# Fitting a nanobody to a tetratricopeptide repeat protein

Our target is a tetratricopeptide repeat protein from Oscillatoriophycideae, or possibly one domain of it. The site is mostly helical, with hydrophobic side chains bordered by polar ones.

Here is the target: MAACNNAETLAPNDLNIKDSRGLVRALTGDNKGAIEDFQAFIQGTNNREAEERRQSWINDLENNQNPFTSEELDKLKKESESN

And here is our starting nanobody: DVQLVESGGGLVQAGGSLRVSCAASGRTSSLFAMGWFRQAPGKEREFVAAIELSGGTTYYADSVKGRFTISRDSAKNTVYLQMNSLKPEDTAVYYCAATRRNDIAGFLAGLGDNYWGQGTQVTVSS

All the structures and binding effects we discuss are predictions, so experiments might tell a different story. Numbering runs sequentially along each chain, without an antibody scheme.

On the target, one stretch supplies Ser20, Leu23, Val24, Leu27, Thr28 and Gly29, and another runs from Phe68 to Glu81. The nanobody's CDR3 loop spans both, with help from CDR2 and the framework. Each variant mutates the nanobody, building on the best design so far.

## Tyr59 to Asn, Leu108 to Met

Tyr59 in CDR2 and Leu108 in CDR3 both rest on the target's Val24. Carrying Asn and Met there, the binder is predicted to attach far less firmly. No reliable pose emerges. Perhaps Val24 loses its hydrophobic cover, though we cannot say which mutation is responsible.

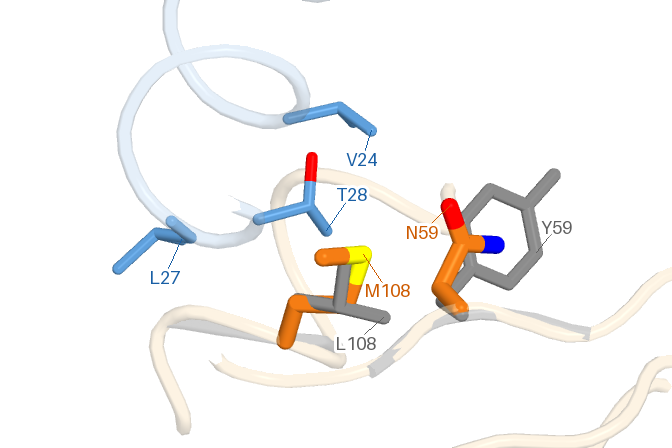
Tyr59 to Asn and Leu108 to Met are overlaid on the earlier pose near target Val24, Leu27 and Thr28, with old side chains gray, new ones orange and target residues blue. Throughout, dashed lines are the polar contacts of just the one model drawn; the description keeps to bonds found in a majority of the models.

## Leu108 to Tyr

Now we look at Leu108 alone, replacing this neighbor of target Val24 with Tyr. The predicted call: greatly reduced binding. The nanobody cannot be placed with confidence, and a rigid ring may simply not fit where leucine does.

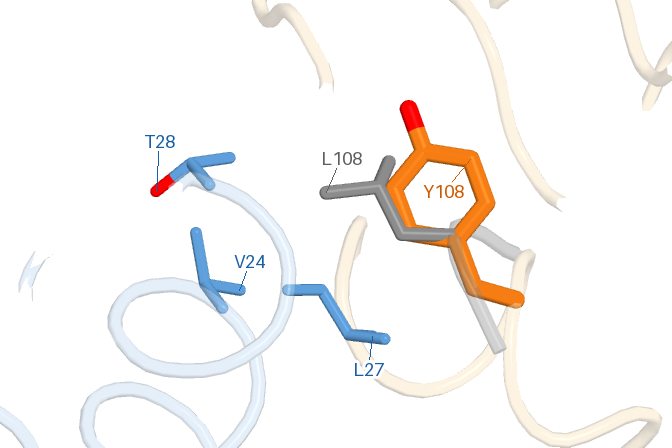
Leu108 to Tyr is overlaid on the earlier pose beside target Val24, Leu27 and Thr28.

## Ile104 to Trp

Ile104 in CDR3 only grazes target Val24. With Trp in its place, modelled binding is sharply reduced. We get no dependable contacts, but the result suggests that even this marginal position has little room for bulk.

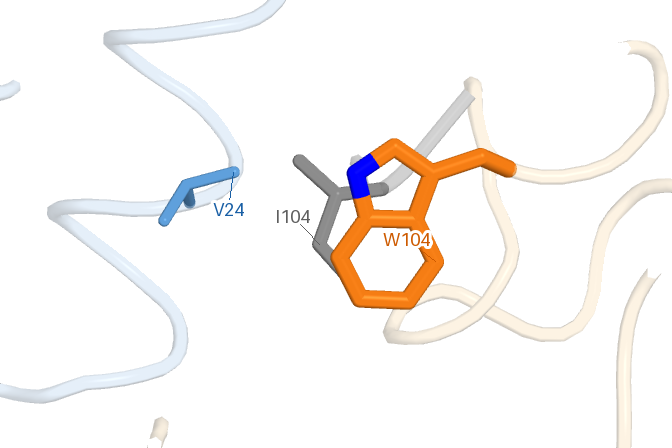
Ile104 to Trp is laid onto the earlier pose next to target Val24.

## Tyr59 to Arg, Leu111 to Phe

Tyr59 covers target Val24, while Leu111 in CDR3 lies against target Leu73 and Lys77. Versus the best design so far, this variant is predicted to bind worse. Its pose is uncertain; either a charge beside valine or a ring replacing leucine could be the cost.

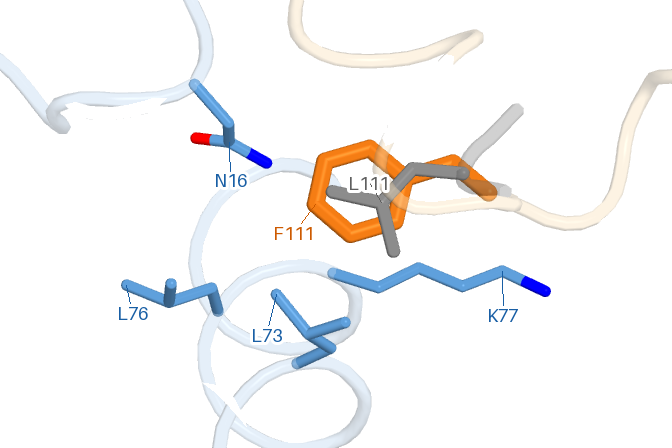
Leu111 to Phe appears with target Asn16, Leu73, Leu76 and Lys77.

## Ala105 to Trp

Ala105 in CDR3 tucks its methyl group against target Ser20 and Leu23. Carrying Trp here, the binder is expected to hold on far less firmly. No convincing arrangement appears, plausibly because the loop lies too close to the helix to admit an indole ring.

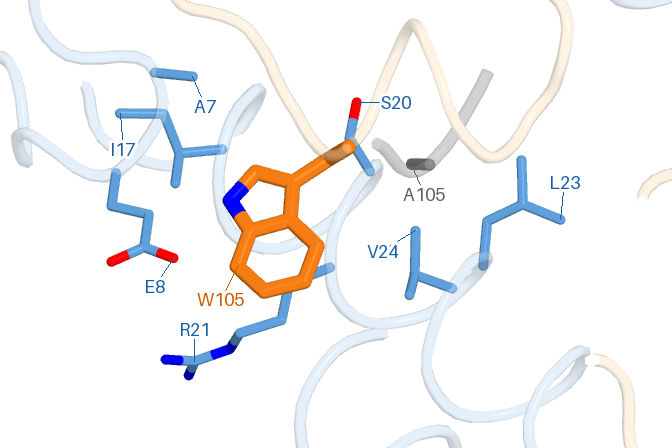
Ala105 to Trp is shown among target residues including Ser20, Leu23 and Val24.

## Ala105 to Leu, Leu111 to Asp

Next we look at Ala105, against target Ser20 and Leu23, together with Leu111, against target Leu73 and Lys77. The prediction: much weaker binding. The pose is unresolved. Leucine may crowd the helix, or aspartate may pay for bringing a charge onto a greasy surface, despite the nearby lysine.

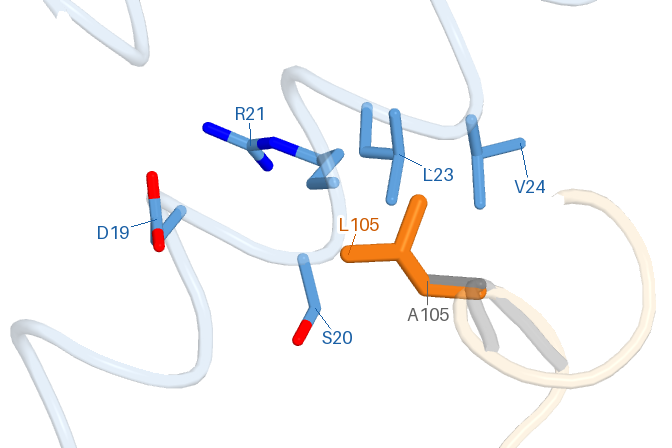
Ala105 to Leu is overlaid on the earlier pose near target Ser20, Leu23 and Val24.

## Ala105 to Gly, Ala109 to Leu

Ala105 sits on target Ser20 and Leu23, while Ala109, also in CDR3, just reaches target Leu23, Leu27 and Leu73. With both mutations applied, predicted binding is roughly maintained, and we keep the starting design.

The pose shifts. Leu109 settles against those three leucines and target Phe68, and the binder's Leu108 gains target Leu27, but Gly105 only skims the surface. A gain at one position may cancel a loss at the other.

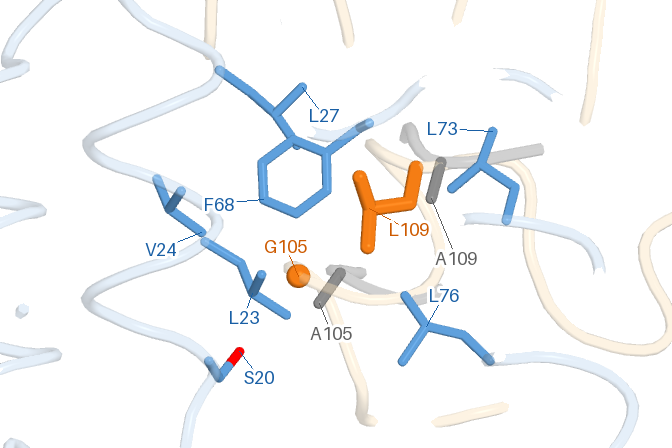
Ala109 to Leu and Ala105 to Gly appear with target Ser20, Leu23, Leu27, Phe68 and Leu73.

## Leu108 to Thr, Leu111 to His

Leu108 meets target Val24, and Leu111 meets target Leu73 and Lys77. Versus the best design so far, this pair is computed to bind far worse. There is no trustworthy pose, but both replacements are more polar and probably suit these hydrophobic contacts poorly.

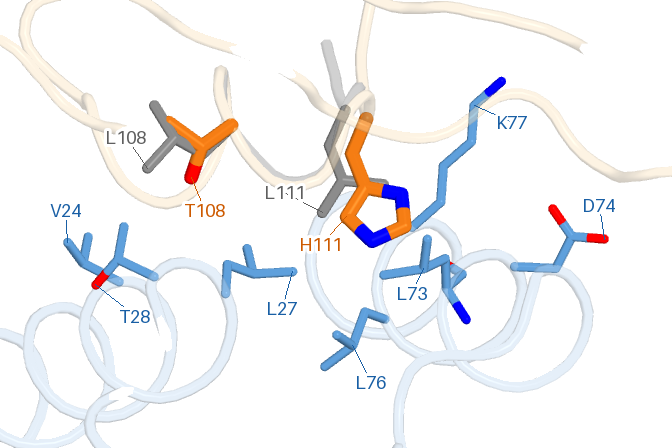
Leu111 to His and Leu108 to Thr are laid onto the earlier pose near target Val24, Leu27, Leu73 and Lys77.

## Gly106 to Tyr, Leu111 to Ile

Gly106 in CDR3 has no consistent partner, and Leu111 leans on target Leu73 and Lys77. Carrying these mutations, the binder is predicted to attach more firmly, so both go forward.

Tyr106 reaches target Ser80, while Ile111 keeps the old contacts and adds target Leu76. The ring may extend the interface, and isoleucine's different branching may fit the helix better. We cannot divide the credit.

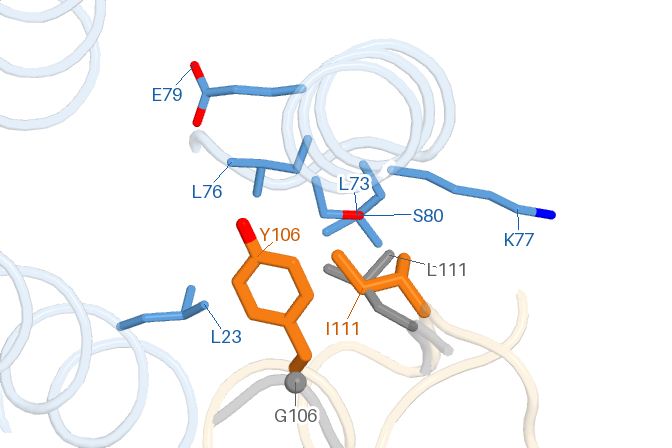
Leu111 to Ile and Gly106 to Tyr appear with target Leu73, Leu76, Lys77 and Ser80.

## Tyr59 to Asp, Tyr106 to Trp

We turn to two tyrosines, Tyr59 on target Val24 and Tyr106 on target Ser80. The predicted call for replacing them: greatly reduced binding. No clear pose results. A carboxylate beside valine could be costly, as could the larger ring at 106.

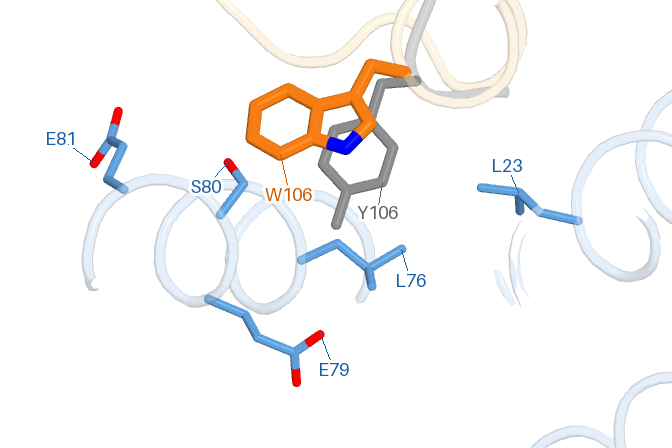
Tyr106 to Trp is overlaid on the earlier pose near target Leu23, Leu76 and Ser80.

## Ala109 to Leu, Asp113 to Asn

Ala109 brushes target Leu23, Leu27 and Leu73, and Asp113 in CDR3 makes no lasting contact. With these mutations applied, modelled binding is enhanced, and this becomes the best design so far.

Leu109 nestles among the three leucines and target Phe68. Asn113 still has no regular partner, and framework Glu44 loses its packing against target Ser70. Filling the hydrophobic hollow is the likelier explanation, although removing a charge could also contribute.

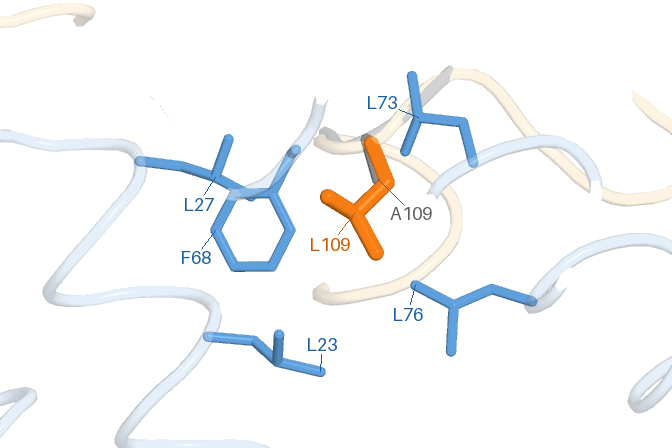
Ala109 to Leu is shown with target Leu23, Leu27, Phe68, Leu73 and Leu76.

## Ala105 to Ser, Leu108 to Phe

Ala105 touches target Ser20 and Leu23, and Leu108 now spans target Val24 and Leu27. Versus the best design so far, this variant is expected to bind far worse. Its placement is unreliable. The loss echoes the earlier ring at 108, though serine's hydroxyl might also be awkward to bury.

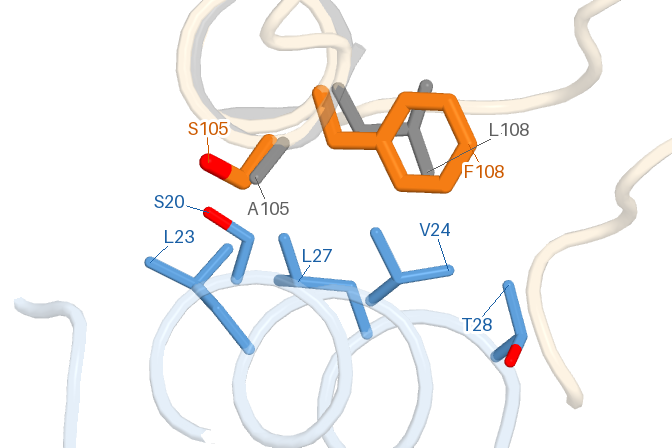
Ala105 to Ser and Leu108 to Phe appear with target Ser20, Leu23, Val24 and Leu27.

## Asn114 to Gly

Asn114 in CDR3 has no persistent contact with the target. Carrying Gly here, the binder is predicted to attach about as firmly, and we keep Asn. Glycine finds no partner either, though framework Glu44 again rests against target Ser70. This side chain seems to matter little.

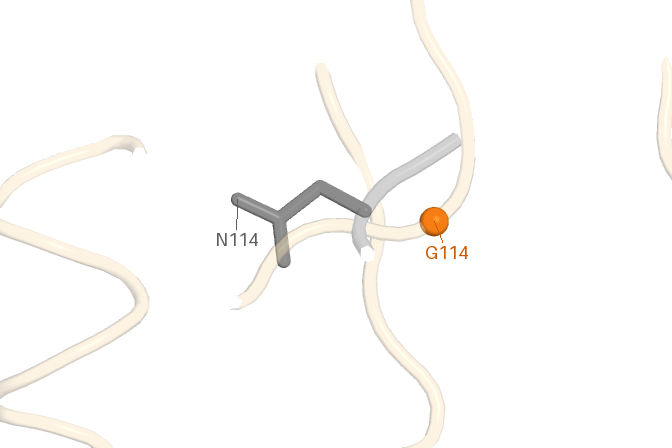
Asn114 to Gly is shown with no target residue close enough to draw.

## Tyr106 to Asp, Leu108 to Tyr

Here we look at Tyr106, on target Ser80, and Leu108, on target Val24 and Leu27. The computed verdict: much weaker binding.

Asp106 hydrogen-bonds to Ser80, and Tyr108 keeps leucine's partners, but the pose moves. Binder residues 102 to 104 pick up target Ile17 and Ser20, while Leu109 loses target Leu23 and Leu27, and framework Asp62 leaves target Gly29. New hydrogen bonds apparently cannot repay the disturbed hydrophobic packing.

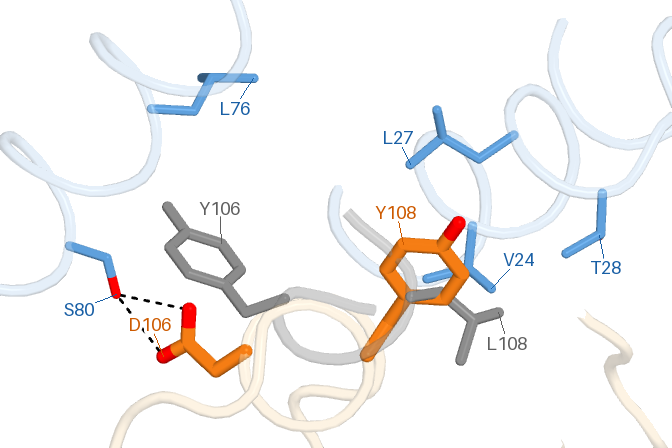
Leu108 to Tyr and Tyr106 to Asp appear with target Val24, Leu27 and Ser80.

## Tyr59 to Asn, Leu109 to Ile

Tyr59 covers target Val24, and Leu109 contacts target Leu23, Leu27, Phe68 and Leu73. With both replaced, predicted binding is greatly reduced.

Asn59 meets target Thr28 instead of Val24, and Ile109 retains only Leu27 and Leu73. Isoleucine branches nearer the backbone and may not reach as deeply, but either loss could matter.

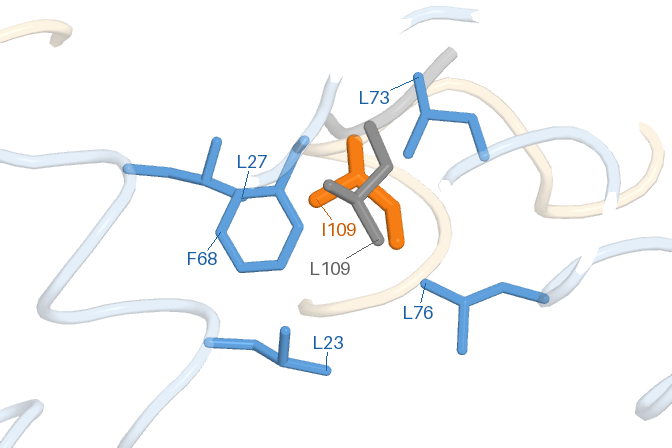
Leu109 to Ile is shown with target Leu23, Leu27, Phe68 and Leu73.

## Gly112 to Leu

Gly112 in CDR3 makes only glancing contact with target Lys77. Versus the best design so far, the Leu variant is predicted to bind better, and we carry it forward.

Leu112 itself has no stable target contact, so its own contacts do not explain the gain. The binder's Tyr106 does add target Leu23, perhaps because replacing a flexible glycine steadies the loop.

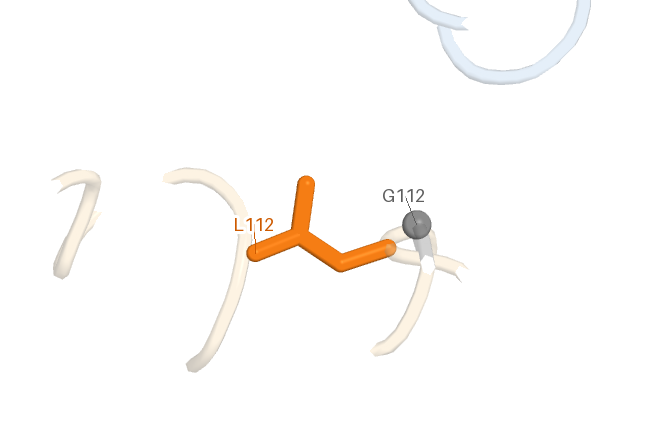
Gly112 to Leu is shown without target residues, none being near enough to draw.

## Gly55 to Ser, Arg101 to Glu

Now consider Gly55 in CDR2, which has no regular partner, and Arg101 in CDR3, which grazes target Ser80. The predicted call: essentially no change in binding, so neither mutation is kept. Neither new residue engages the target consistently, which may be why even a charge reversal is tolerated.

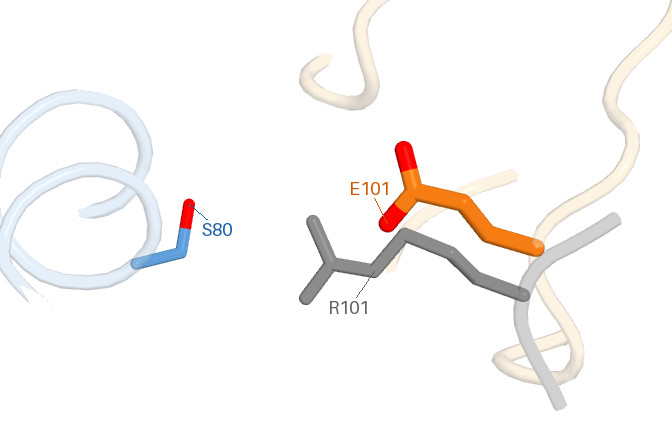
Arg101 to Glu appears with target Ser80.

## Ala105 to Phe, Ile111 to Trp

Ala105 lies against target Ser20 and Leu23, and Ile111 against target Leu73, Leu76 and Lys77. Carrying two aromatic replacements, the binder is expected to attach far less firmly.

Phe105 reaches target Leu23, Val24, Leu27, Phe68 and Leu76, and Trp111 keeps isoleucine's partners. However, Tyr106 loses target Leu23, Leu109 loses target Phe68, and Glu44 loses its hydrogen bond to target Ser70. The rings seem to make their contacts at other residues' expense.

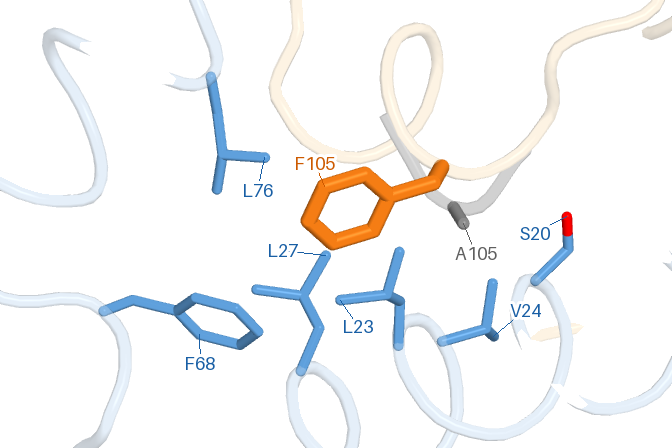
Ala105 to Phe is shown with target Ser20, Leu23, Val24, Leu27, Phe68 and Leu76.

## What this target wants

The overall best design carries Gly106 to Tyr, Ala109 to Leu, Leu111 to Ile, Gly112 to Leu and Asp113 to Asn. It is predicted to bind far better than the start, with a confidently modelled interface.

Here is its sequence: DVQLVESGGGLVQAGGSLRVSCAASGRTSSLFAMGWFRQAPGKEREFVAAIELSGGTTYYADSVKGRFTISRDSAKNTVYLQMNSLKPEDTAVYYCAATRRNDIAYFLLGILNNYWGQGTQVTVSS

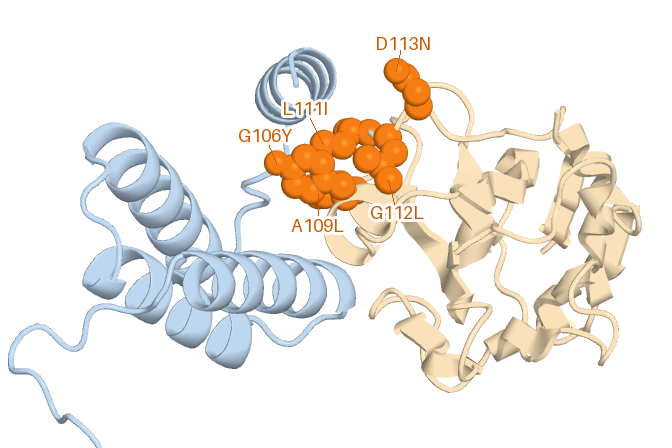
The whole final complex shows the target in pale blue and the binder in pale orange, with side chains that differ from the start as orange spheres.

The predictions favor closely fitted aliphatic side chains in CDR3: Leu108 on target Val24, Leu109 among target Leu23, Leu27, Phe68 and Leu73, and Ile111 along target Leu73, Leu76 and Lys77. They favor a small Ala105 against target Ser20 and Leu23, Tyr106 bridging target Leu23 and Ser80, and Leu112 as a possible support for the loop. Around that core, Tyr59 covers target Val24 and Asp62 meets target Gly29, while Glu44 and Lys65 hydrogen-bond to target Ser70 and Thr28, respectively.

The clearest things to avoid are Trp at binder positions 104 or 105 and Tyr at 108. Paired mutations also argue, less directly, against other bulky residues at 105, polar or aromatic residues at 111, and trading Tyr59 for Asn, Asp or Arg. In these models, added hydrophobic bulk pays where there is room for it and the neighboring contacts survive.